The target is an RNA methyltransferase from Gammaproteobacteria: MTQPEGFSCIGLINPKSPENVGAIMRAAGCYGVASVFYTGTRYDRAKQFVTDTKRVSDHIPLIGVERLQDVLPLGCVPVAVEMVEGAVELPRYRHPRRAFYIFGSEDEQLAKTREIREWCRDVVYIPTIGCMNLAASVNVVLYDRLAKGNRMQE

The starting design is a 63-residue minibinder: SPDELLEVDIKGSRINEGGEIEKVRVVFKALDSLAGDRAFFATNELMAKGFHIDSAHIEKAKN

Predicted starting complex, target first:
């Protein structure tokens, strides 16, 4: 198995770190993610102080939006990635064929993520003891999707 | 909630055959139910023509 199946995109709630966003864009390129959307203005402000004139992946759109709910791609299932009551643990989760994975920020408040999480059809979590770095979480979810390619829900 | 009109604003750049920087800006309005897909396709179209996407934003349209 060498080809990703289906369609995936990523939503980031108010990311801050250009390092994290850069790592996420590298993962997006490796796993064939169609687009990355983000909210908030922190990344926009932070990225203007980075001297790198080339993105790690120039082939994946990175699009700033006011609300992730306004930009759900047609036919995609919104999937929140967060450790909350009622979430499905990732190893037991069957990824949708068209998925919009939504990740919280490095430090954002639960109240803002709660509205988006309640809008999502599915909520999954990565069953680890400690907190995982944002970019690492994206990589784990995307690899889990790749590994399960022949068992995706339609 | 009712569909709202959003504005897509995409800025791209590339180096042309003569070595000069060529810049483009694509601005259009789309209903919120379509704006994400249209922005996705617009950015991909520019990338296919060799543009780097310098910025891409979707925001509420101002009148």
């Amino acid at each position: 198995m060498t080809q990703p199946e289906g369609f995936s995109c990523i939503g980031l709630i108010n990311p801050k770190s250009p390092e994290n966003v850069g790592a996420i864009m590298r993962a997006a390129g490796c796993y064939g993610v169609a687009s990355v959307f983000y909210t908030g203005t922190r990344y926009d402000r932070a990225k203007q102080f980075v001297t790198d004139t080339k993105r790690v992946s120039d082939h994946i759109p990175l699009i700033g939006v006011e609300r992730l709910q306004d930009v759900l791609p047609l036919g995609c299932v919104p999937v929140a990635v967060e450790m909350v009551e009622g979430a499905v643990e990732l190893p037991r989760y069957r990824h949708p064929r068209r998925a919009f994975y939504i990740f919280g920020s490095e430090d954002e408040q639960l109240a803002k993520t709660r509205e988006i999480r309640e809008w999502c059809r599915d909520v999954v979590y990565i069953p680890t003891i400690g907190c995982m770095n944002l970019a690492a979480s994206v990589n784990v979810v995307l690899y889990d999707r790749l590994a399960k390619g022949n068992r995706m829900q339609e | 909630s009712p569909d709202e009109l959003l504005e897509v604003d995409i800025k791209g750049s590339r180096i042309n055959e003569g070595g000069e920087i060529e810049k483009v800006r694509v601005v259009f309005k789309a209903l919120d139910s379509l704006a994400g897909d249209r922005a996705f396709f617009a950015t991909n179209e520019l990338m296919a023509k060799g543009f780097h996407i310098d910025s891409a934003h979707i925001e509420k349209a101002k009148n």

The site centers on the target strand from Leu62 to Val65. Binder strand 3 pairs with it through backbone hydrogen bonds, while binder helix 1 lies across a largely nonpolar surface that includes target Pro61, Ile63 and Pro73. The acidic target residues Asp44, Asp58, Glu66 and Asp70 border the site.

Every binding verdict comes from a predicted score, and neither structures nor outcomes are measured. Each mutant is built from and compared with the reference, the best design so far, and all swaps are in the binder.

The first mutant combines Asp32Ser, in a loop, with Glu59Thr, in strand 3. Binder Asp32 lies near target Asp70, and binder Glu59 rests against target Glu66. The pair is predicted to strengthen binding, and both swaps enter the reference. The serine contacts Asp70 and the threonine contacts Glu66, although binder Glu4 now sits near Asp70. Relief of repulsion between acids is the likely reason, but neither swap can be credited alone.

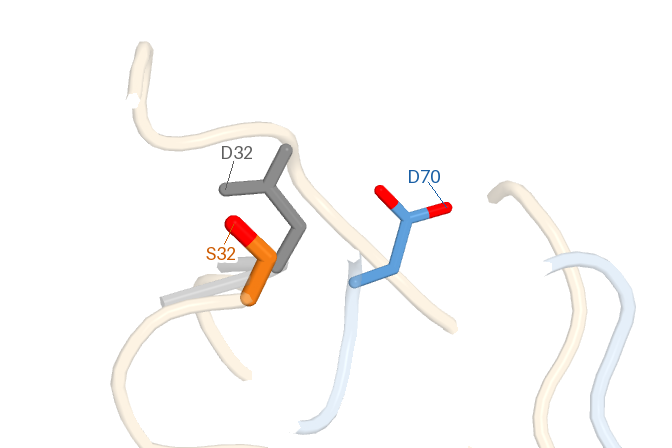
Asp32Ser is shown beside target Asp70, with the old side chain gray, the new one orange and the target blue. Dashes in these pictures mark polar contacts in a single prediction; the text goes by what most predictions agree on, which may be fewer bonds.

Met47Ile alters a helix 1 residue that touches target His59 and Pro61. This mutant is inferior by the score. Isoleucine reaches both residues and target Asp58, but binder Phe40 loses contact with Pro61. A side chain branched at its beta carbon may seat the helix less well than flexible methionine does.

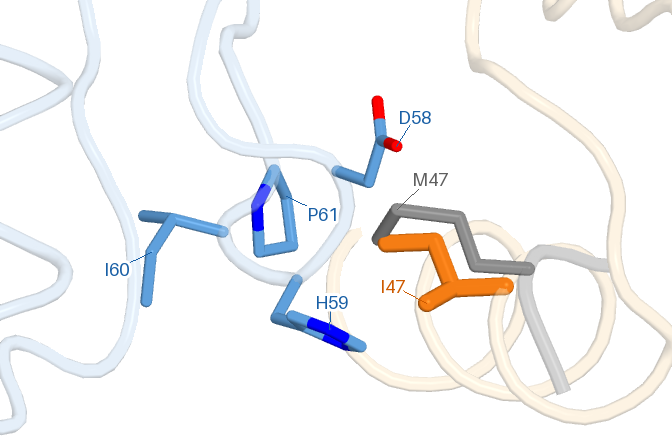
Met47Ile is shown with target Asp58, His59, Ile60 and Pro61.

Thr59Ser removes a methyl group from the strand 3 residue lying against target Glu66. The swap is computed to be unfavorable. Serine keeps the contact, so the contacts do not explain the result, though threonine's greater preference for strands may matter.

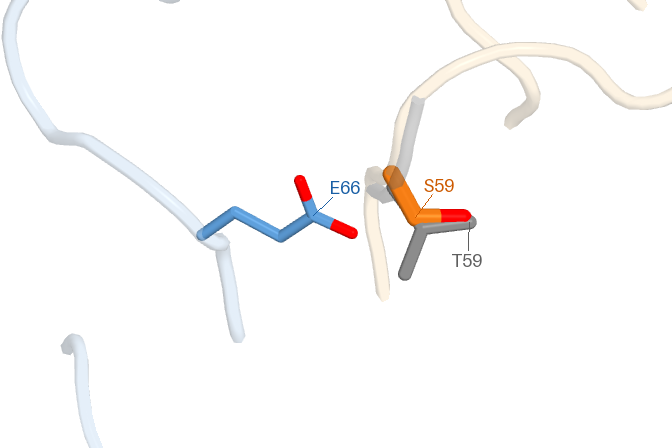
Thr59Ser appears next to target Glu66.

Met47Arg puts a positive charge where methionine meets target His59 and Pro61. It is expected to reduce affinity. Arginine instead hydrogen-bonds to the backbone of target Asp58. Binder Thr43 leaves Pro61, binder Asp37 leaves target Pro73 and Leu74, and binder Lys60 approaches the similarly charged target Arg67. The new bond probably cannot repay the contacts lost along the helix.

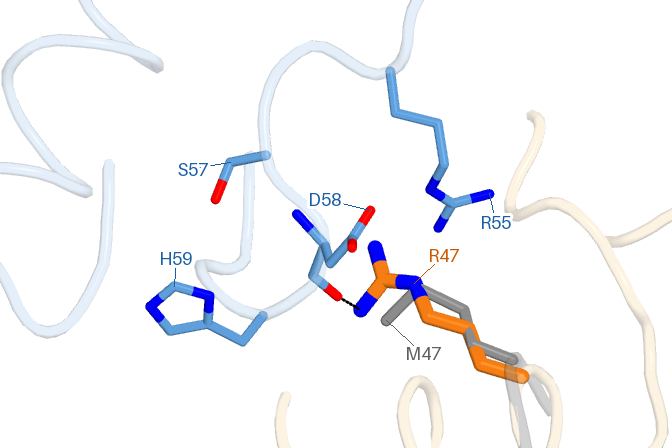
Met47Arg is drawn with target Arg55, Ser57, Asp58 and His59, with the old binder laid onto the new pose.

Leu6Arg and His57Asn come together. In strand 1, binder Leu6 grazes target Asp70, and in strand 3, binder His57 hydrogen-bonds to target Asp44 and touches target Gly64. The double mutant is predicted to bind more weakly. Arginine forms a salt bridge with Asp70, and binder Glu4 is no longer near that acid, but asparagine loses the Asp44 bond and only brushes target Ile63 and Gly64. The cost could lie in that lost bond, in removing the leucine, or in both.

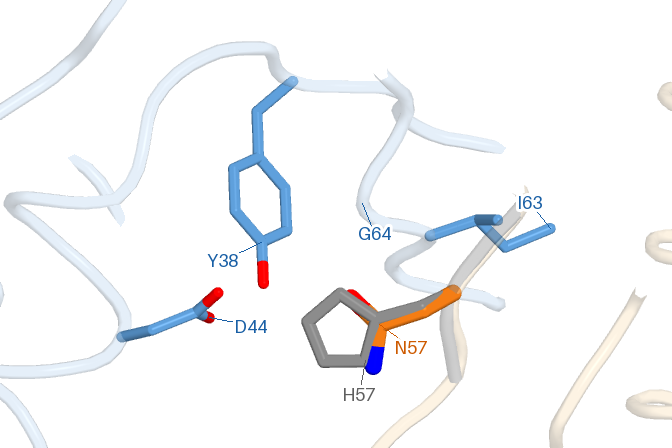
His57Asn is shown among target Tyr38, Asp44, Ile63 and Gly64.

Glu4Ile replaces a loop residue whose negative charge lies close to target Asp70. The swap is expected to enhance affinity greatly, and this mutant becomes the reference. Isoleucine makes only marginal contact with Asp70, so the gain probably owes more to removing repulsion than to new packing.

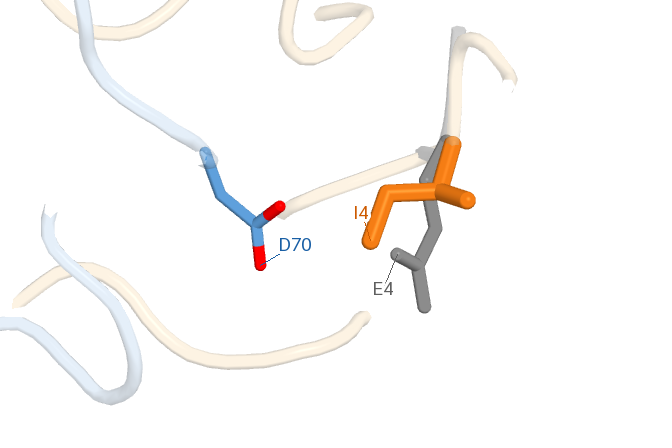
Glu4Ile appears beside target Asp70.

Leu6Ile moves the branch point of a strand 1 side chain that contacts target Asp70. By the score, the mutant is far inferior. It cannot be placed reliably on the target, so no contacts are available to explain why so modest a change in shape costs so much.

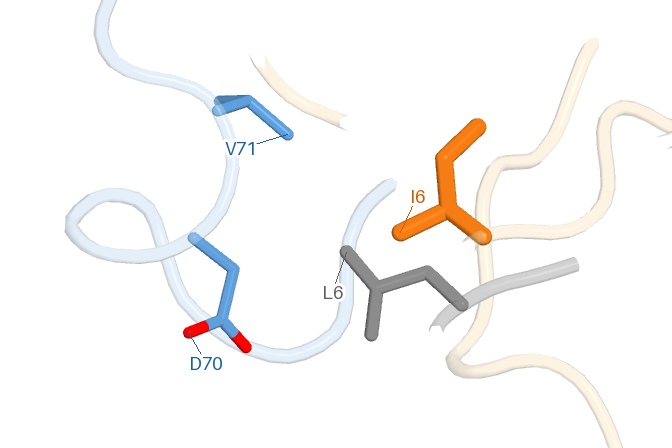
Leu6Ile is drawn with target Asp70 and Val71.

Met47Gln offers a polar side chain of similar length in place of the methionine against target His59 and Pro61. It is predicted to weaken binding sharply. Glutamine trades those contacts for a hydrogen bond to the backbone of target Asp58. Binder Asp37 also parts from target Pro73 and Leu74, and binder Phe40 from target Ser35. As with arginine, giving up nonpolar contact here seems to unsettle the helix.

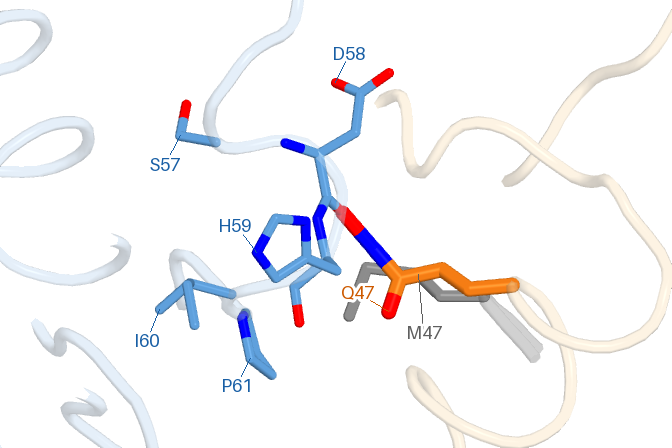
Met47Gln is shown along the target loop from Ser57 to Pro61.

Gly36Ala adds a methyl group where helix 1 skims target Phe37 and Val71. The computed effect is strongly unfavorable. Alanine contacts target Phe37 and Pro73, but binder Ser32 loses target Asp70, and binder Asp37 loses target Pro73 and Leu74. The methyl probably acts as a wedge where glycine allows a close approach.

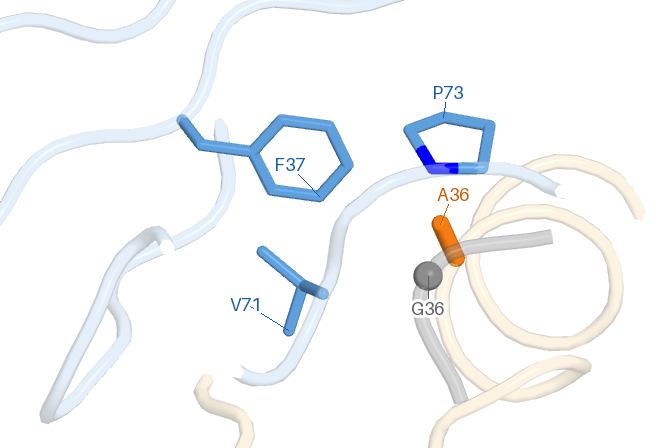
Gly36Ala appears with target Phe37, Val71 and Pro73.

Met47Lys substitutes a flexible chain ending in an amine for the methionine touching target His59 and Pro61. Much weaker binding is predicted. No dependable bound arrangement emerges, but a poor match between a charged group and the proline surface would agree with the other polar swaps here.

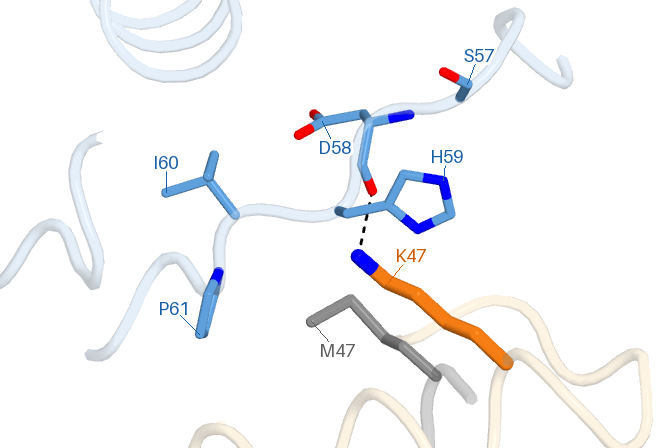
Met47Lys is drawn beside target residues Ser57 through Pro61.

His52Tyr changes a strand 3 residue that has no consistent target contact in the reference. The score rates this mutant inferior. Tyrosine makes only a glancing contact with target Lys54, which leaves the decline unexplained.

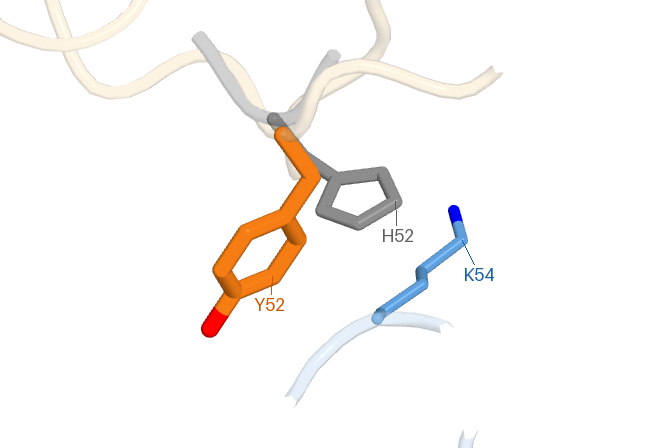
His52Tyr is shown near target Lys54.

Ile58Ser shrinks a strand 3 residue that nestles among target Ile63, Val65 and Val71 and pairs with the backbone of target Gly64. A large reduction in affinity is expected. Serine keeps the backbone bond but loses the nonpolar contacts, and the binder shifts. Its contacts around target Asp70 rearrange, its Asp37 leaves target Pro73, and its Ser1 hydrogen-bonds to target Trp119. Strand pairing apparently needs the hydrophobic side chain to hold the binder in position.

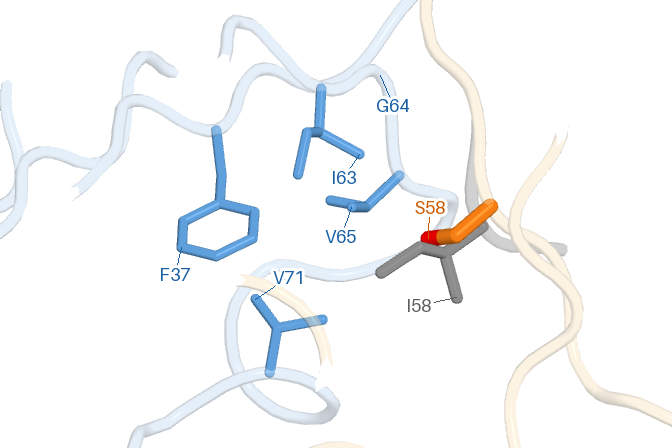
Ile58Ser appears among target Phe37, Ile63, Gly64, Val65 and Val71.

Asp37Glu lengthens a helix 1 side chain that rests on target Pro73 and hydrogen-bonds to the backbone of target Leu74. The swap is predicted to weaken binding. Glutamate keeps no lasting contact with the target. Since the charge is unchanged, the shorter reach of aspartate is probably what suits this spot.

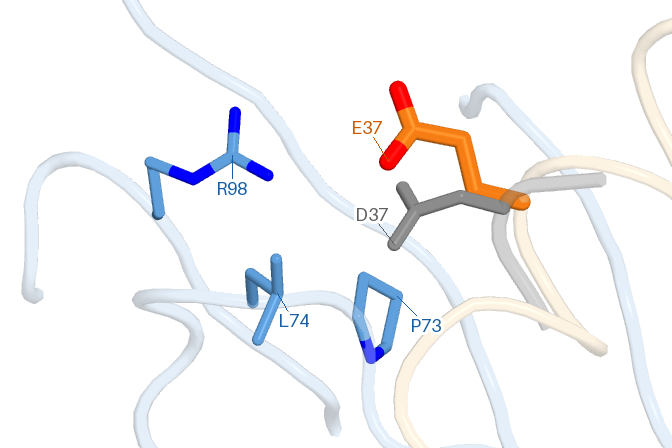
Asp37Glu is drawn with target Pro73, Leu74 and Arg98.

Asp37Trp replaces the same partner of target Pro73 and Leu74 with a large aromatic residue. This is computed to be highly unfavorable. Although aromatic rings often stack on proline, tryptophan finds no stable contact here. It forfeits the backbone bond and may be too bulky to fit.

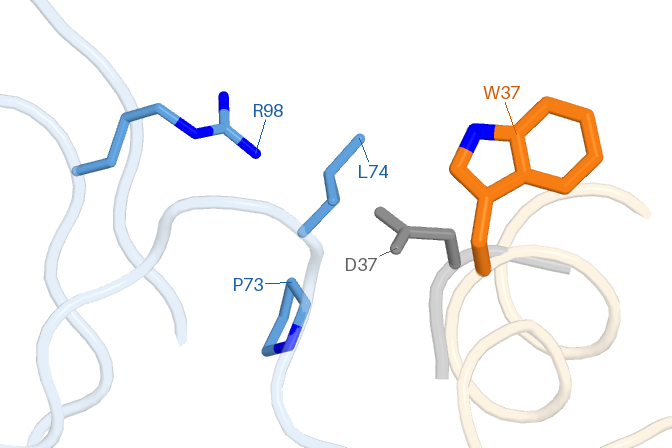
Asp37Trp is shown with target Pro73, Leu74 and Arg98.

Ser32His and Met47Asp alter, respectively, the loop contact with target Asp70 and the helix contact with target His59 and Pro61. The mutant is predicted to bind far more weakly. Its position on the target is uncertain, and the two effects cannot be separated. A short acid near target Asp58 is a plausible liability, but the larger histidine could also contribute.

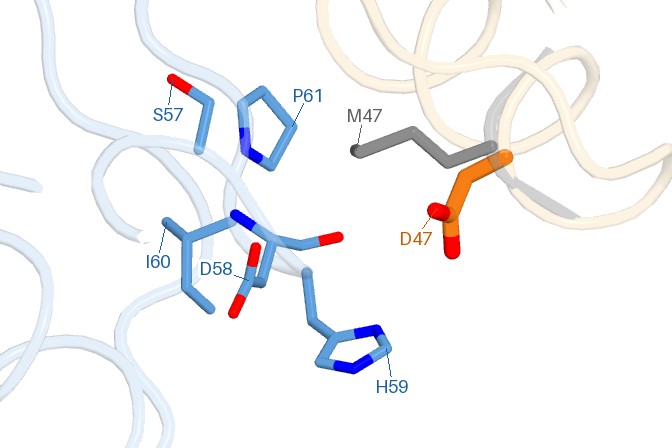
Met47Asp appears with target Ser57 through Pro61, with the mutant laid onto the earlier design's pose.

Phe40Ile exchanges a helix 1 aromatic ring, which touches target Phe7, Ser35 and Pro61, for a smaller aliphatic group. The mutant is superior by the score and takes over as the reference. Isoleucine retains Ser35 and meets target Phe37 in place of Phe7 and Pro61. The compact side chain may fit this face of the target sheet better.

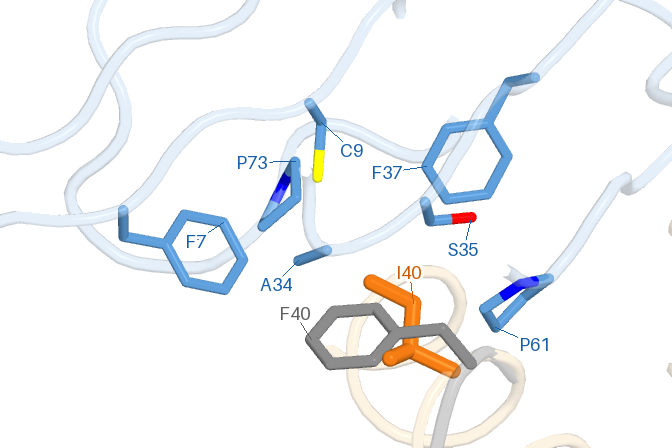
Phe40Ile is drawn among target residues including Phe7, Ser35, Phe37 and Pro61.

Met47Phe is paired with His57Asn. The methionine touches target His59 and Pro61, while the histidine bonds to target Asp44 and contacts target Gly64. Predicted binding is essentially unchanged, and the reference stays. Phenylalanine covers target His59, Ile60 and Pro61, binder Asn44 loses Pro61, and the new asparagine only grazes target Asp44, Ile63 and Gly64. Both swaps may be neutral, or the ring's packing may offset the lost hydrogen bond.

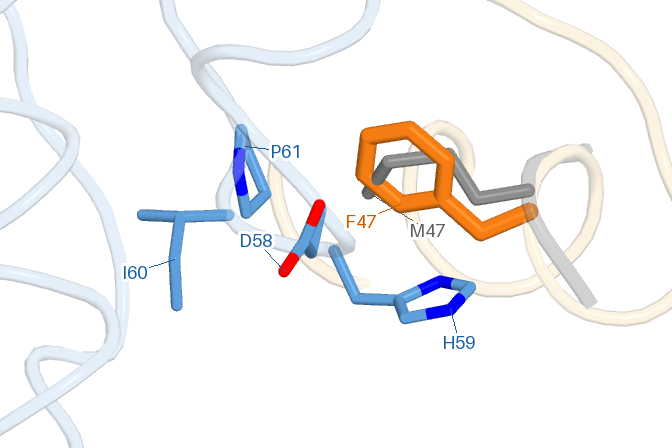
Met47Phe is shown against target Asp58, His59, Ile60 and Pro61.

The best design of the series carries Glu4Ile, Asp32Ser, Phe40Ile and Glu59Thr. Its interface is modelled with confidence, and it is predicted to bind far more tightly than the start. Its sequence is: SPDILLEVDIKGSRINEGGEIEKVRVVFKALSSLAGDRAIFATNELMAKGFHIDSAHITKAKN

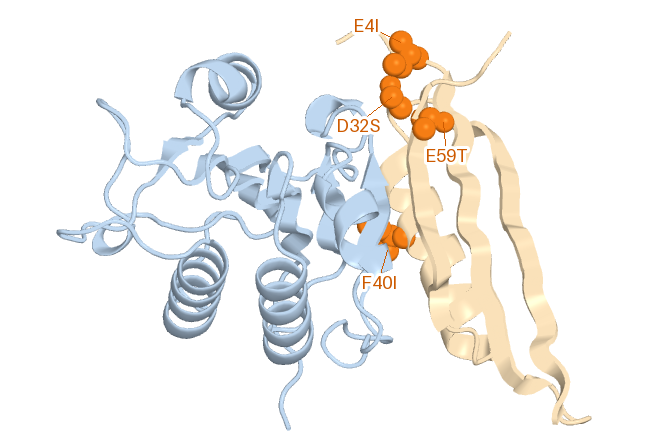
The final complex is shown with the target pale blue, the binder pale orange and the side chains that differ from the start as orange spheres.

Against this target, the predictions favor a paired strand supported by a closely seated helix. Binder Ala56 and Ile58 supply backbone bonds to target Gly64, and position 58 needs a hydrophobic side chain to engage target Ile63, Val65 and Val71. Threonine is preferred to serine at binder position 59. Binder His57 bonds to target Asp44, although no mutant isolates its value.

Along the binder helix, the favored residues are glycine at 36 for a close approach, aspartate at 37 for the target Leu74 backbone, isoleucine at 40 for target Ser35 and Phe37, and methionine at 47 for target His59 and Pro61. Phenylalanine may also serve at 47, but it appears only in a double mutant. Near target Glu66 and Asp70, the predictions prefer uncharged residues, most clearly at binder position 4 and jointly at 32 and 59, with leucine retained at 6. They also favor keeping binder His52 over tyrosine.

The predictions argue against acids facing those target acids, added bulk at binder positions 36 and 37, a small polar residue at 58, and polar, charged or beta-branched residues at 47. In this series, a new hydrogen bond or salt bridge does not improve predicted binding when established contacts are lost along with it.